# Fitting a nanobody to a T9SS sorting domain

Our target is a T9SS type A sorting domain-containing protein from a Rhodothermaceae bacterium, or possibly one domain of it. The site we are studying spans several β-strands and their neighbouring loops, and our binder is a 119-residue nanobody.

Target sequence: MRGARTSIQRDPAEIPNGFTLSQNYPNPFNPQTKIEFEMKDGGFAKLKVYDVLGREVATLVDEHLAAGKYTATFNAANTLASGTYVYQLEVAGHRLSGKMMLVK

Starting nanobody: EVQLVESGGGLVQPGGSLRLSCAASGFTLSDYDMSWVRQAPGKGLEWVSYIDTYYGLANYADSVKGRFTISRDNSKNTLYLQMNSLRAEDTASYYCARYDFTDITFDVWGQGTLVTVSS

In silico complex, binder last:
């Protein structure tokens, strides 16, 4: 149920040791970047993108995921301005954040 | 008590310059990402500039790029915004703010300093 909303790829792997959220790559980016994260246990995962004023600009993941390593792709809409954006993963009571810089 | 206090606003003609200062107390400014945000009369908040803690990397809204420069002086615990080539549309209250990207919010704000660009 993933392909219609965002591009996410699961990398089936050994069970990760924890929940992690990696720095996006490339950074800075224009308009596409990838965000890797790991889940040691399955659960509902939300990965969202916000501007620095706290306004949500995208949802990349909003579904139950199994344990494993994942890569989400963010494509900034043409209407988004250059600037700093925050991506946040919420899963299993954890809240992990990173920042990324859109440079048009 | 955590506090940010802006200063340096005022009336300036188009094409002029101002430097805004933001003095931080109760925390070490270099430990936090910092930003300038402005609000024109009757308008919503507009992000202006952001400086990160790790690389000191600065970025700017497209509307001010090339005219405004964010910087900080860690020995004075002070953030600056150098504003050059000011235009009427830069008229606004300017706020410095401390960013908490874990909660995706500015958690400490100054009172603001008014910049008016008018002939």
């Amino acid at each position: 149920m993933r392909g219609a909303r965002t591009s996410i790829q699961r990398d089936p792997a050994e069970i990760p040791n924890g929940f992690t959220l990696s720095q996006n790559y490339p950074n800075p980016f224009n308009p596409q970047t990838k965000i890797e994260f790991e889940m040691k246990d399955g659960g509902f995962a939300k990965l969202k993108v916000y501007d620095v004023l706290g306004r949500e600009v995208a949802t990349l993941v909003d579904e139950h995921l199994a344990a494993g390593k994942y890569t989400a792709t963010f494509n900034a809409a043409n209407t988004l301005a250059s600037g700093t954006y925050v991506y946040q993963l919420e899963v299993a009571g954890h809240r992990l954040s990173g920042k990324m810089m859109l440079v048009k | 008590e955590v506090q940010l206090v802006e200063s340096g606003g005022g009336l300036v003609q188009p094409g002029g310059s101002l430097r805004l200062s933001c003095a931080a107390s109760g925390f070490t400014l270099s430990d936090y990402d910092m930003s300038w945000v402005r609000q024109a009369p009757g308008k919503g908040l507009e992000w202006v500039s952001y400086i990160d803690t790790y690389y000191g990397l600065a970025n700017y809204a497209d509307s001010v790029k090339g005219r405004f420069t964010i910087s900080r002086d860690n020995s004075k615990n002070t953030l600056y915004l150098q504003m050059n080539s000011l235009r009427a549309e830069d008229t606004a209250s300017y706020y410095c703010a401390r960013y908490d990207f874990t909660d995706i919010t500015f958690d400490v704000w100054g009172q603001g300093t008014l910049v008016t660009v008018s002939s």

Every structure and every effect on binding here comes from computation, with no experiment behind it. Residues are numbered sequentially along each chain, without an antibody numbering scheme. Each step mutates the best design so far. We begin with a nanobody that cannot be placed reliably on the target.

## D52R

Does D52R make this binder stickier to the target? No, it is predicted to be less sticky. The mutation turns a short, negative side chain in CDR2 into a long, positive one. Neither version has a dependable pose, so we have no contacts to explain the loss, and we keep the starting design.

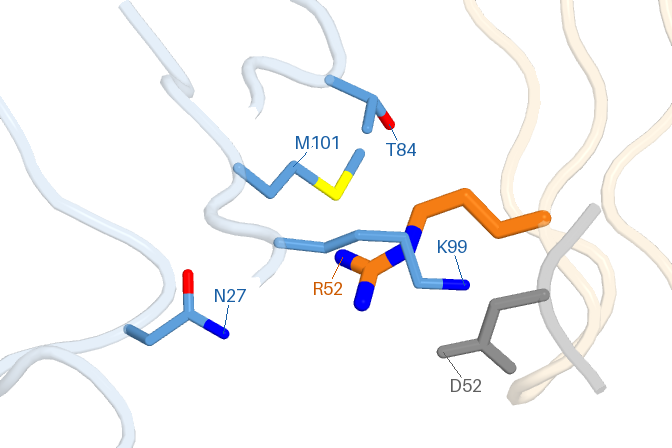
Binder mutation D52R, with the old side chain in gray, the new one in orange, and target N27, T84, K99 and M101 in blue. Throughout, dashed lines are the polar contacts of just the one model drawn; the discussion ignores those that don't recur across predictions.

## D33V/D52F

Would D33V/D52F hurt how the binder sticks? Yes, it is predicted to hurt. Aspartates in CDR1 and CDR2 both become hydrophobic. Their charges may be useful, but the placement is uncertain and we cannot blame either mutation alone. Both aspartates stay.

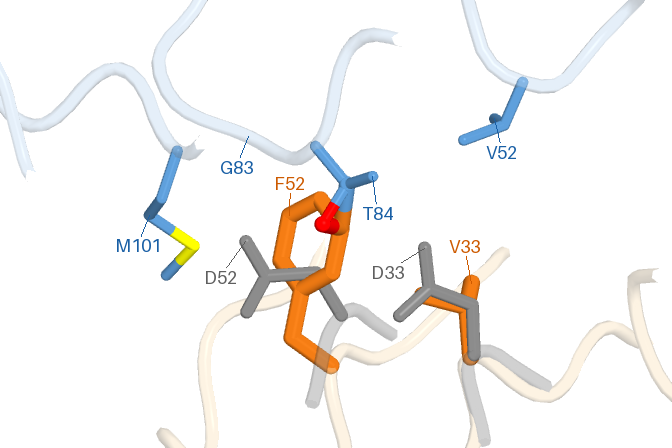
D33V/D52F near target V52, G83, T84 and M101, with the old binder laid onto the new pose.

## T102S/F106Y

Where does T102S/F106Y stand against the best design so far? About level in predicted binding. These are gentle changes in CDR3, removing a methyl group at 102 and adding a hydroxyl at 106. The pose remains unsettled, and we keep neither.

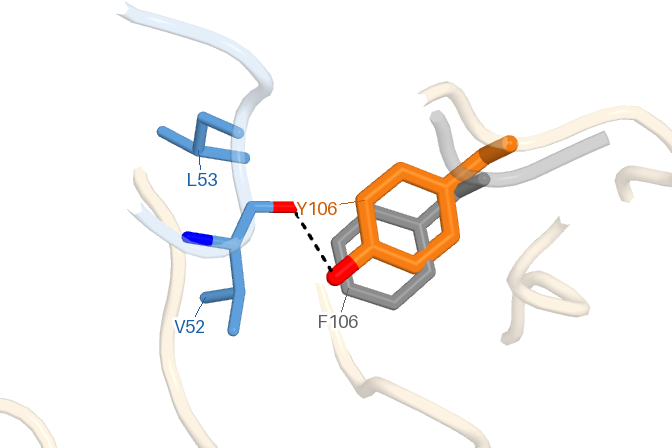
F106Y beside target V52 and L53.

## N59G/D103Q

Does N59G/D103Q give a stickier binder? No, the prediction is a weaker one. CDR2 loses an amide side chain and gains backbone freedom, while CDR3 loses a negative charge. Without a trustworthy pose the cause stays open, and we drop the pair.

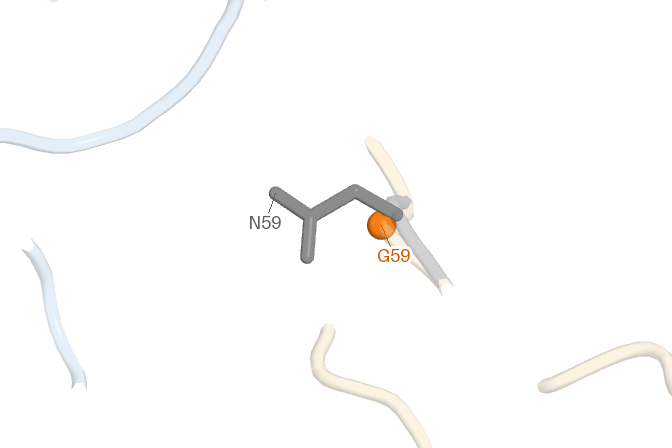
N59G, with the old binder laid onto the new pose and no target residue near enough to draw.

## T102S

Would T102S hurt on its own? No, it is expected to have no real effect. The methyl group at this CDR3 position seems to matter little in a binder that still lacks a clear placement. We stay with the starting design.

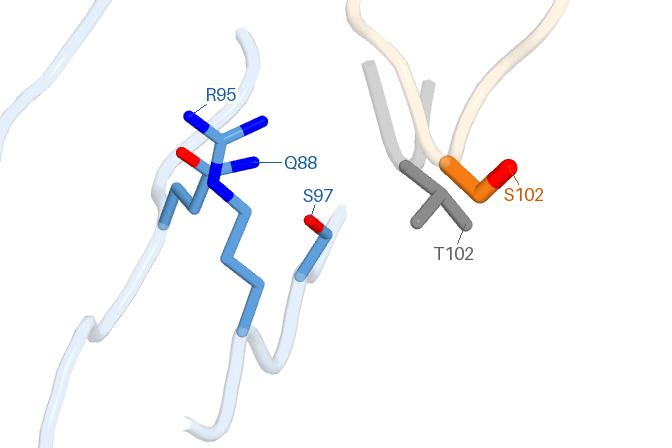
T102S near target Q88, R95 and S97.

## Y99W/F101Y

Where does Y99W/F101Y land? Behind the starting design in predicted binding. Both CDR3 positions stay aromatic, with a larger ring system at 99 and an added hydroxyl at 101. Extra bulk could be the trouble, though no reliable contacts confirm it, and we set both aside.

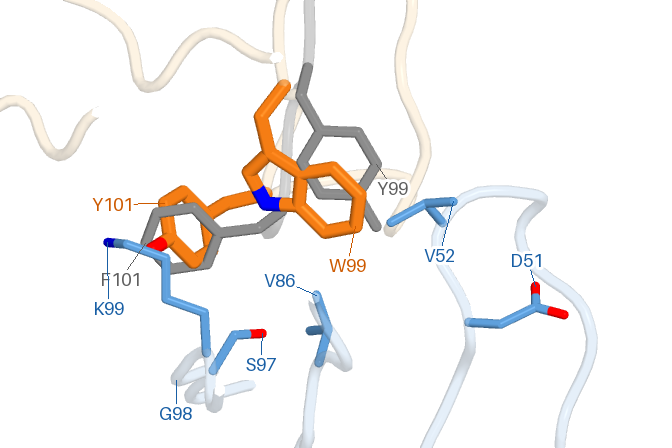
Y99W/F101Y among target D51, V52, V86, S97, G98 and K99.

## Y50S/T102D

Is the binder stickier with Y50S/T102D? No, it is modelled as less sticky. CDR2 trades a large ring for a small polar group, and CDR3 gains a negative charge. The geometry is too uncertain to say which matters, and neither goes forward.

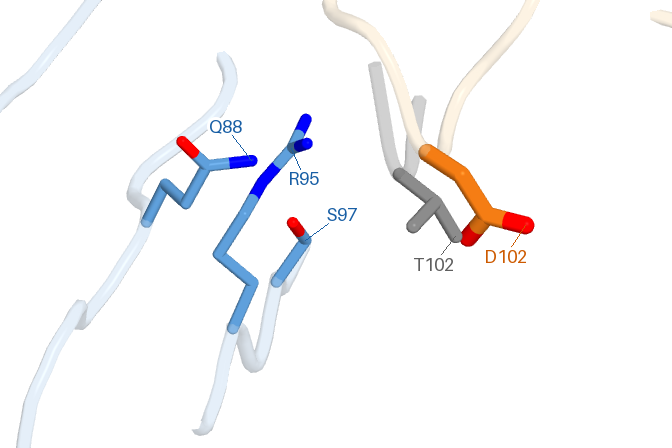
T102D near target Q88, R95 and S97.

## Y50F/Y99S

Would Y50F/Y99S do harm? Yes, predicted binding falls. Binder position 50 in CDR2 loses only a hydroxyl, whereas 99 in CDR3 loses its whole ring. It is tempting to blame the bigger change, but a paired mutation with no settled pose cannot show that. We keep both tyrosines.

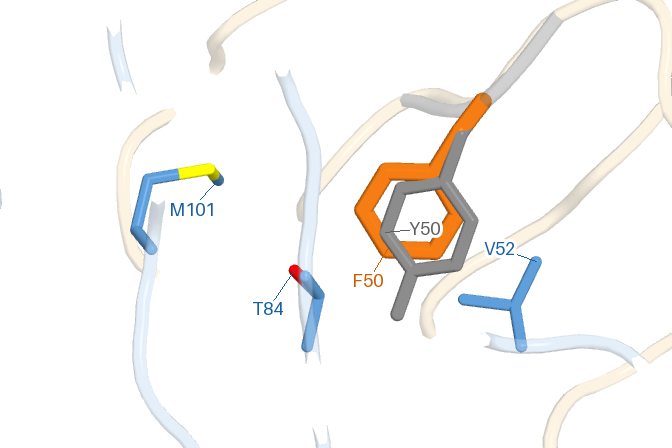
Y50F near target V52, T84 and M101, with the old binder laid onto the new pose.

## Y50R

How does Y50R compare with the best design so far? It is predicted to fall behind. As with D52R, a lone arginine substitution in CDR2 is unfavorable, which may mean that positive charge suits this loop poorly. We have no firm contacts to check that against, and the starting design stands.

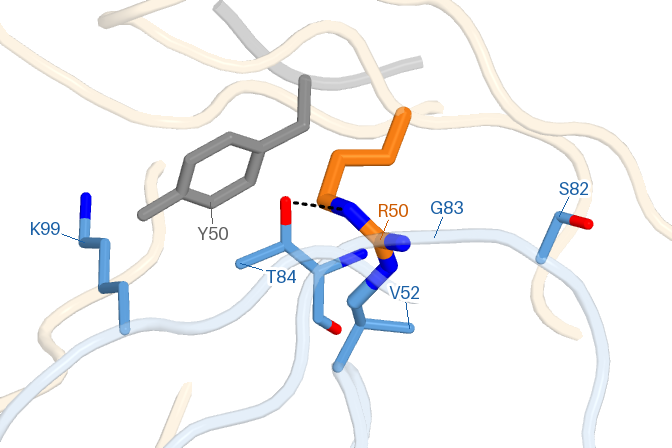
Y50R near target V52, S82, G83, T84 and K99.

## L57M/F101Y/T102M

Does L57M/F101Y/T102M make the binder stickier? Yes, it is predicted to, and the nanobody now takes a well-defined pose. In CDR2, binder M57 rests against target P28 and M101, nonpolar partners that suit its flexible side chain. In CDR3, binder Y101 lies against target S97 and K99, and binder M102 makes a backbone hydrogen bond to target Q88.

The old residues have no dependable contacts to compare, and no mutation earns the credit alone. Notice that F101Y also belongs to the unfavorable Y99W/F101Y pair. We carry all three forward.

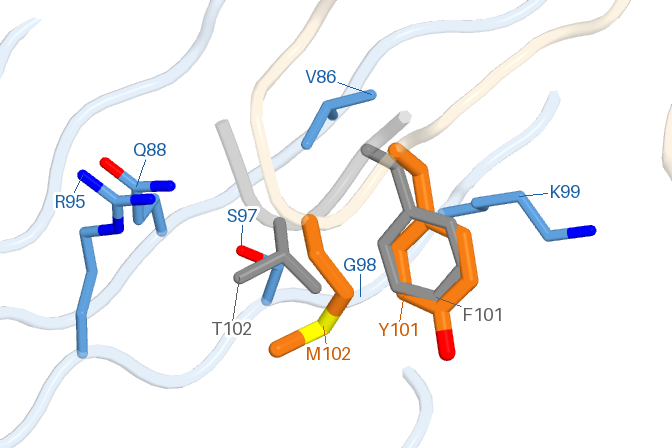
F101Y/T102M among target V86, Q88, R95, S97, G98 and K99.

## Y50M

Would Y50M hurt this new design? No, it is actually expected to help. The binder's tyrosine in CDR2 touches target V52 and T84, and methionine touches the same residues. Since the partners do not change, we can only infer that a flexible, uncharged chain fits these branched side chains better than a rigid ring does. We keep Y50M.

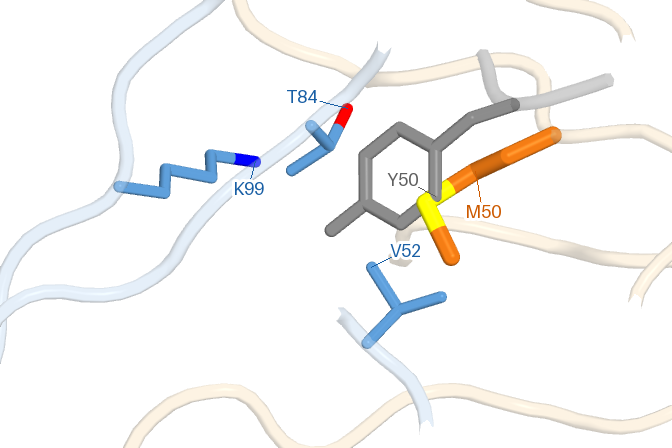
Y50M beside target V52, T84 and K99.

## L29V/Y99F

Where does L29V/Y99F stand? Ahead of the best design so far in predicted binding. Binder position 29 in CDR1 makes no lasting contact as either leucine or valine. In CDR3, the ring at 99 sits against target V52 and V86 with or without its hydroxyl. Those valines plausibly prefer the less polar phenylalanine, although an indirect effect of L29V remains possible. Both mutations go forward.

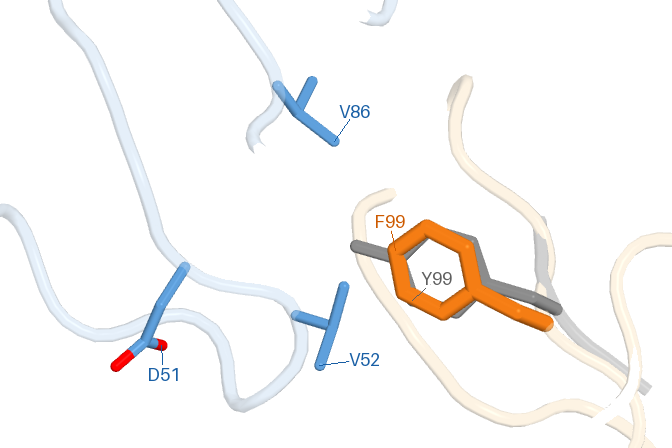
Y99F beside target D51, V52 and V86.

## I104F/F106K

Does I104F/F106K make the binder stickier? No, it is predicted to be far less sticky. Before the change, binder I104 nestles against target Y50 and V86, and binder F106 against target V52. Afterward, the nanobody can no longer be placed with confidence. A ring at 104 may crowd the interface, and lysine at 106 may bring a charge onto nonpolar surface. Either or both could be responsible, so we retain the earlier CDR3.

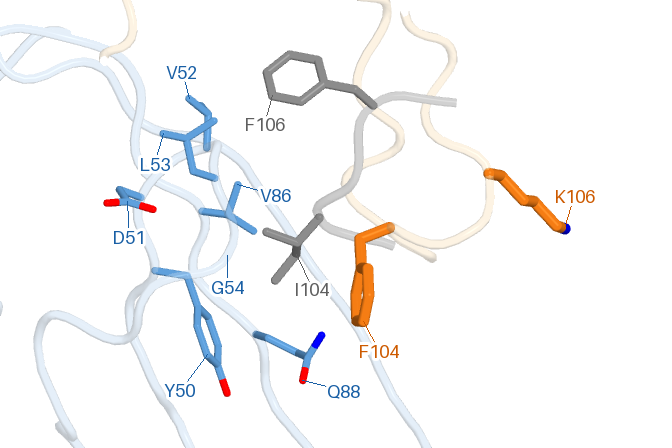
I104F/F106K near target Y50, D51, V52, L53, G54, V86 and Q88.

## Y101H

Would Y101H weaken the hold? Yes, that is the prediction. Tyrosine at this CDR3 position lies along target S97, G98 and K99, while the smaller histidine no longer reaches the glycine. Elsewhere, binder F106 picks up target L53, but binder D52 loses touch with target M101, and binder M102 loses a backbone hydrogen bond to target S97. Histidine may simply offer too little nonpolar surface here. We leave it behind.

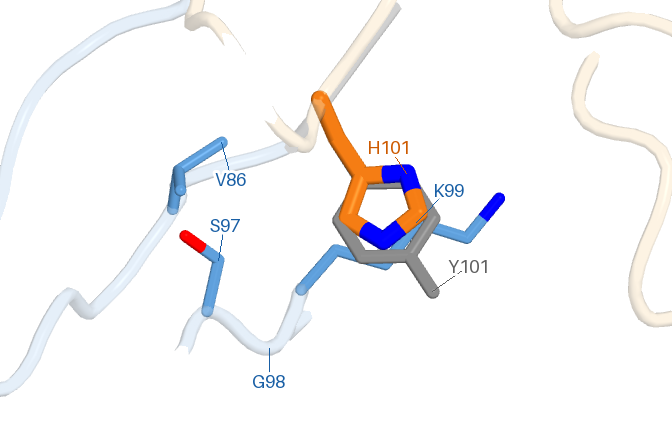
Y101H beside target V86, S97, G98 and K99.

## Y54E/Y55S

Where does Y54E/Y55S leave us? Ahead, by the computed binding. In CDR2, binder Y54 only grazes target N27 and K99, and E54 has no persistent contact. Binder Y55 has no regular partner, and S55 just brushes target M101. In the framework, binder W47 exchanges contact with target L53 for target G83.

The contact of binder D52 with target M101 disappears here too, as does the backbone hydrogen bond from binder M102 to target S97, so those losses alone are unlikely to explain the Y101H result. The contacts offer no clear reason for this gain, and we keep both mutations.

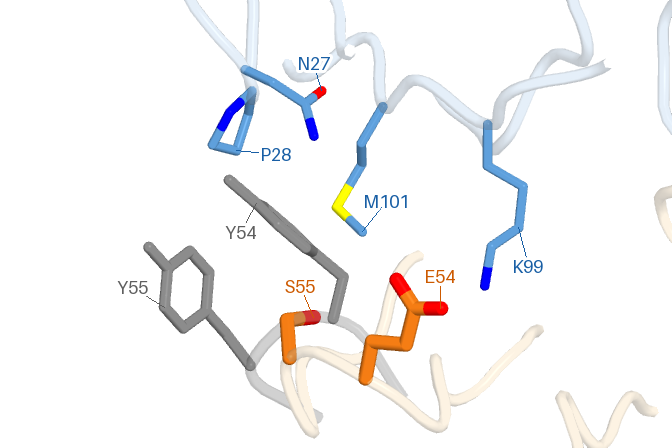
Y54E/Y55S near target N27, P28, K99 and M101.

## Y101V/D103E

Is the binder stickier with Y101V/D103E? Yes, it is modelled as stickier. In CDR3, binder Y101 lies along target S97, G98 and K99, whereas V101 meets target V86 and K99. Binder D103 has no stable partner, but E103, longer by a methylene group, forms a salt bridge with target R95. Binder M102 also gains contact with target R95, and binder I104 with target Q88.

The acid's longer reach and valine's compact nonpolar shape may both contribute, though we cannot separate them. We keep the pair.

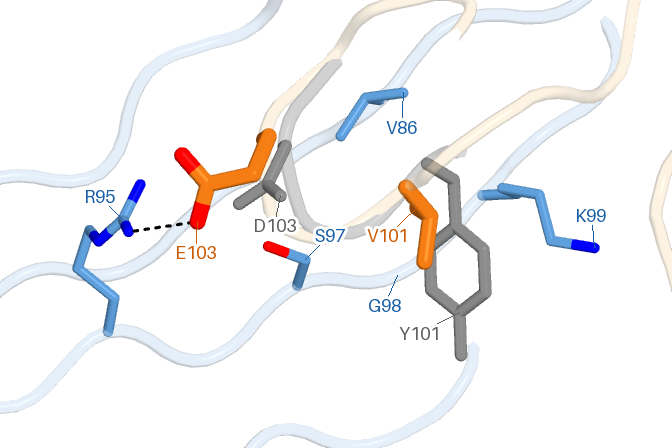
Y101V/D103E among target V86, R95, S97, G98 and K99.

## The resulting design

The best design overall carries L29V/Y50M/Y54E/Y55S/L57M/Y99F/F101V/T102M/D103E. Its predicted binding is far better than that of the starting nanobody, and its interface is modelled with confidence.

Final sequence: EVQLVESGGGLVQPGGSLRLSCAASGFTVSDYDMSWVRQAPGKGLEWVSMIDTESGMANYADSVKGRFTISRDNSKNTLYLQMNSLRAEDTASYYCARFDVMEITFDVWGQGTLVTVSS

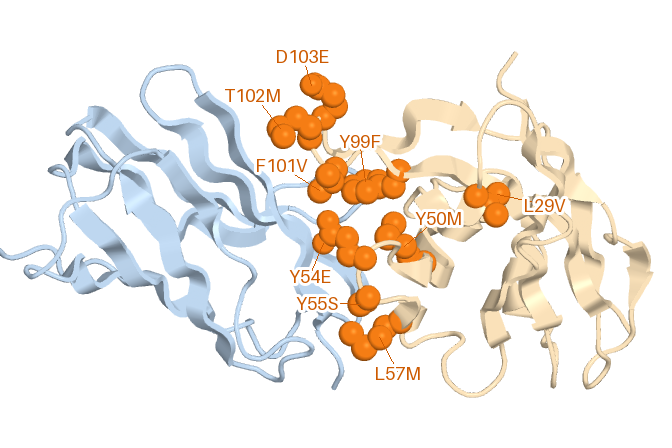
The whole final complex, with the target in pale blue, the binder in pale orange, and side chains that differ from the start as orange spheres.

## What does this target want from a binder?

The predictions favor nonpolar cover for target V52 and V86. Binder W47, M50, F99 and F106 gather around the first, and binder F99, V101 and I104 around the second, while binder M57 covers target P28 and M101. Methionine at binder position 50 has the cleanest support, since it improves predicted binding on its own.

Around that patch, the predictions favor acids facing the target's basic residues. Binder D33 and D52 form salt bridges with target K99, and binder E103 forms one with target R95. Hydrogen bonds complete the interface: binder N59 to the backbone of target G83, binder D62 to target S82, and a backbone bond from binder M102 to target Q88. In hindsight, these contacts may explain the losses with D52R, D33V/D52F and N59G/D103Q.

The predictions disfavor arginine at binder position 50 or 52 and histidine at 101. Above all, they argue against putting a ring at binder position 104 together with a positive charge at 106, where isoleucine and phenylalanine appear to suit the target's nonpolar surface.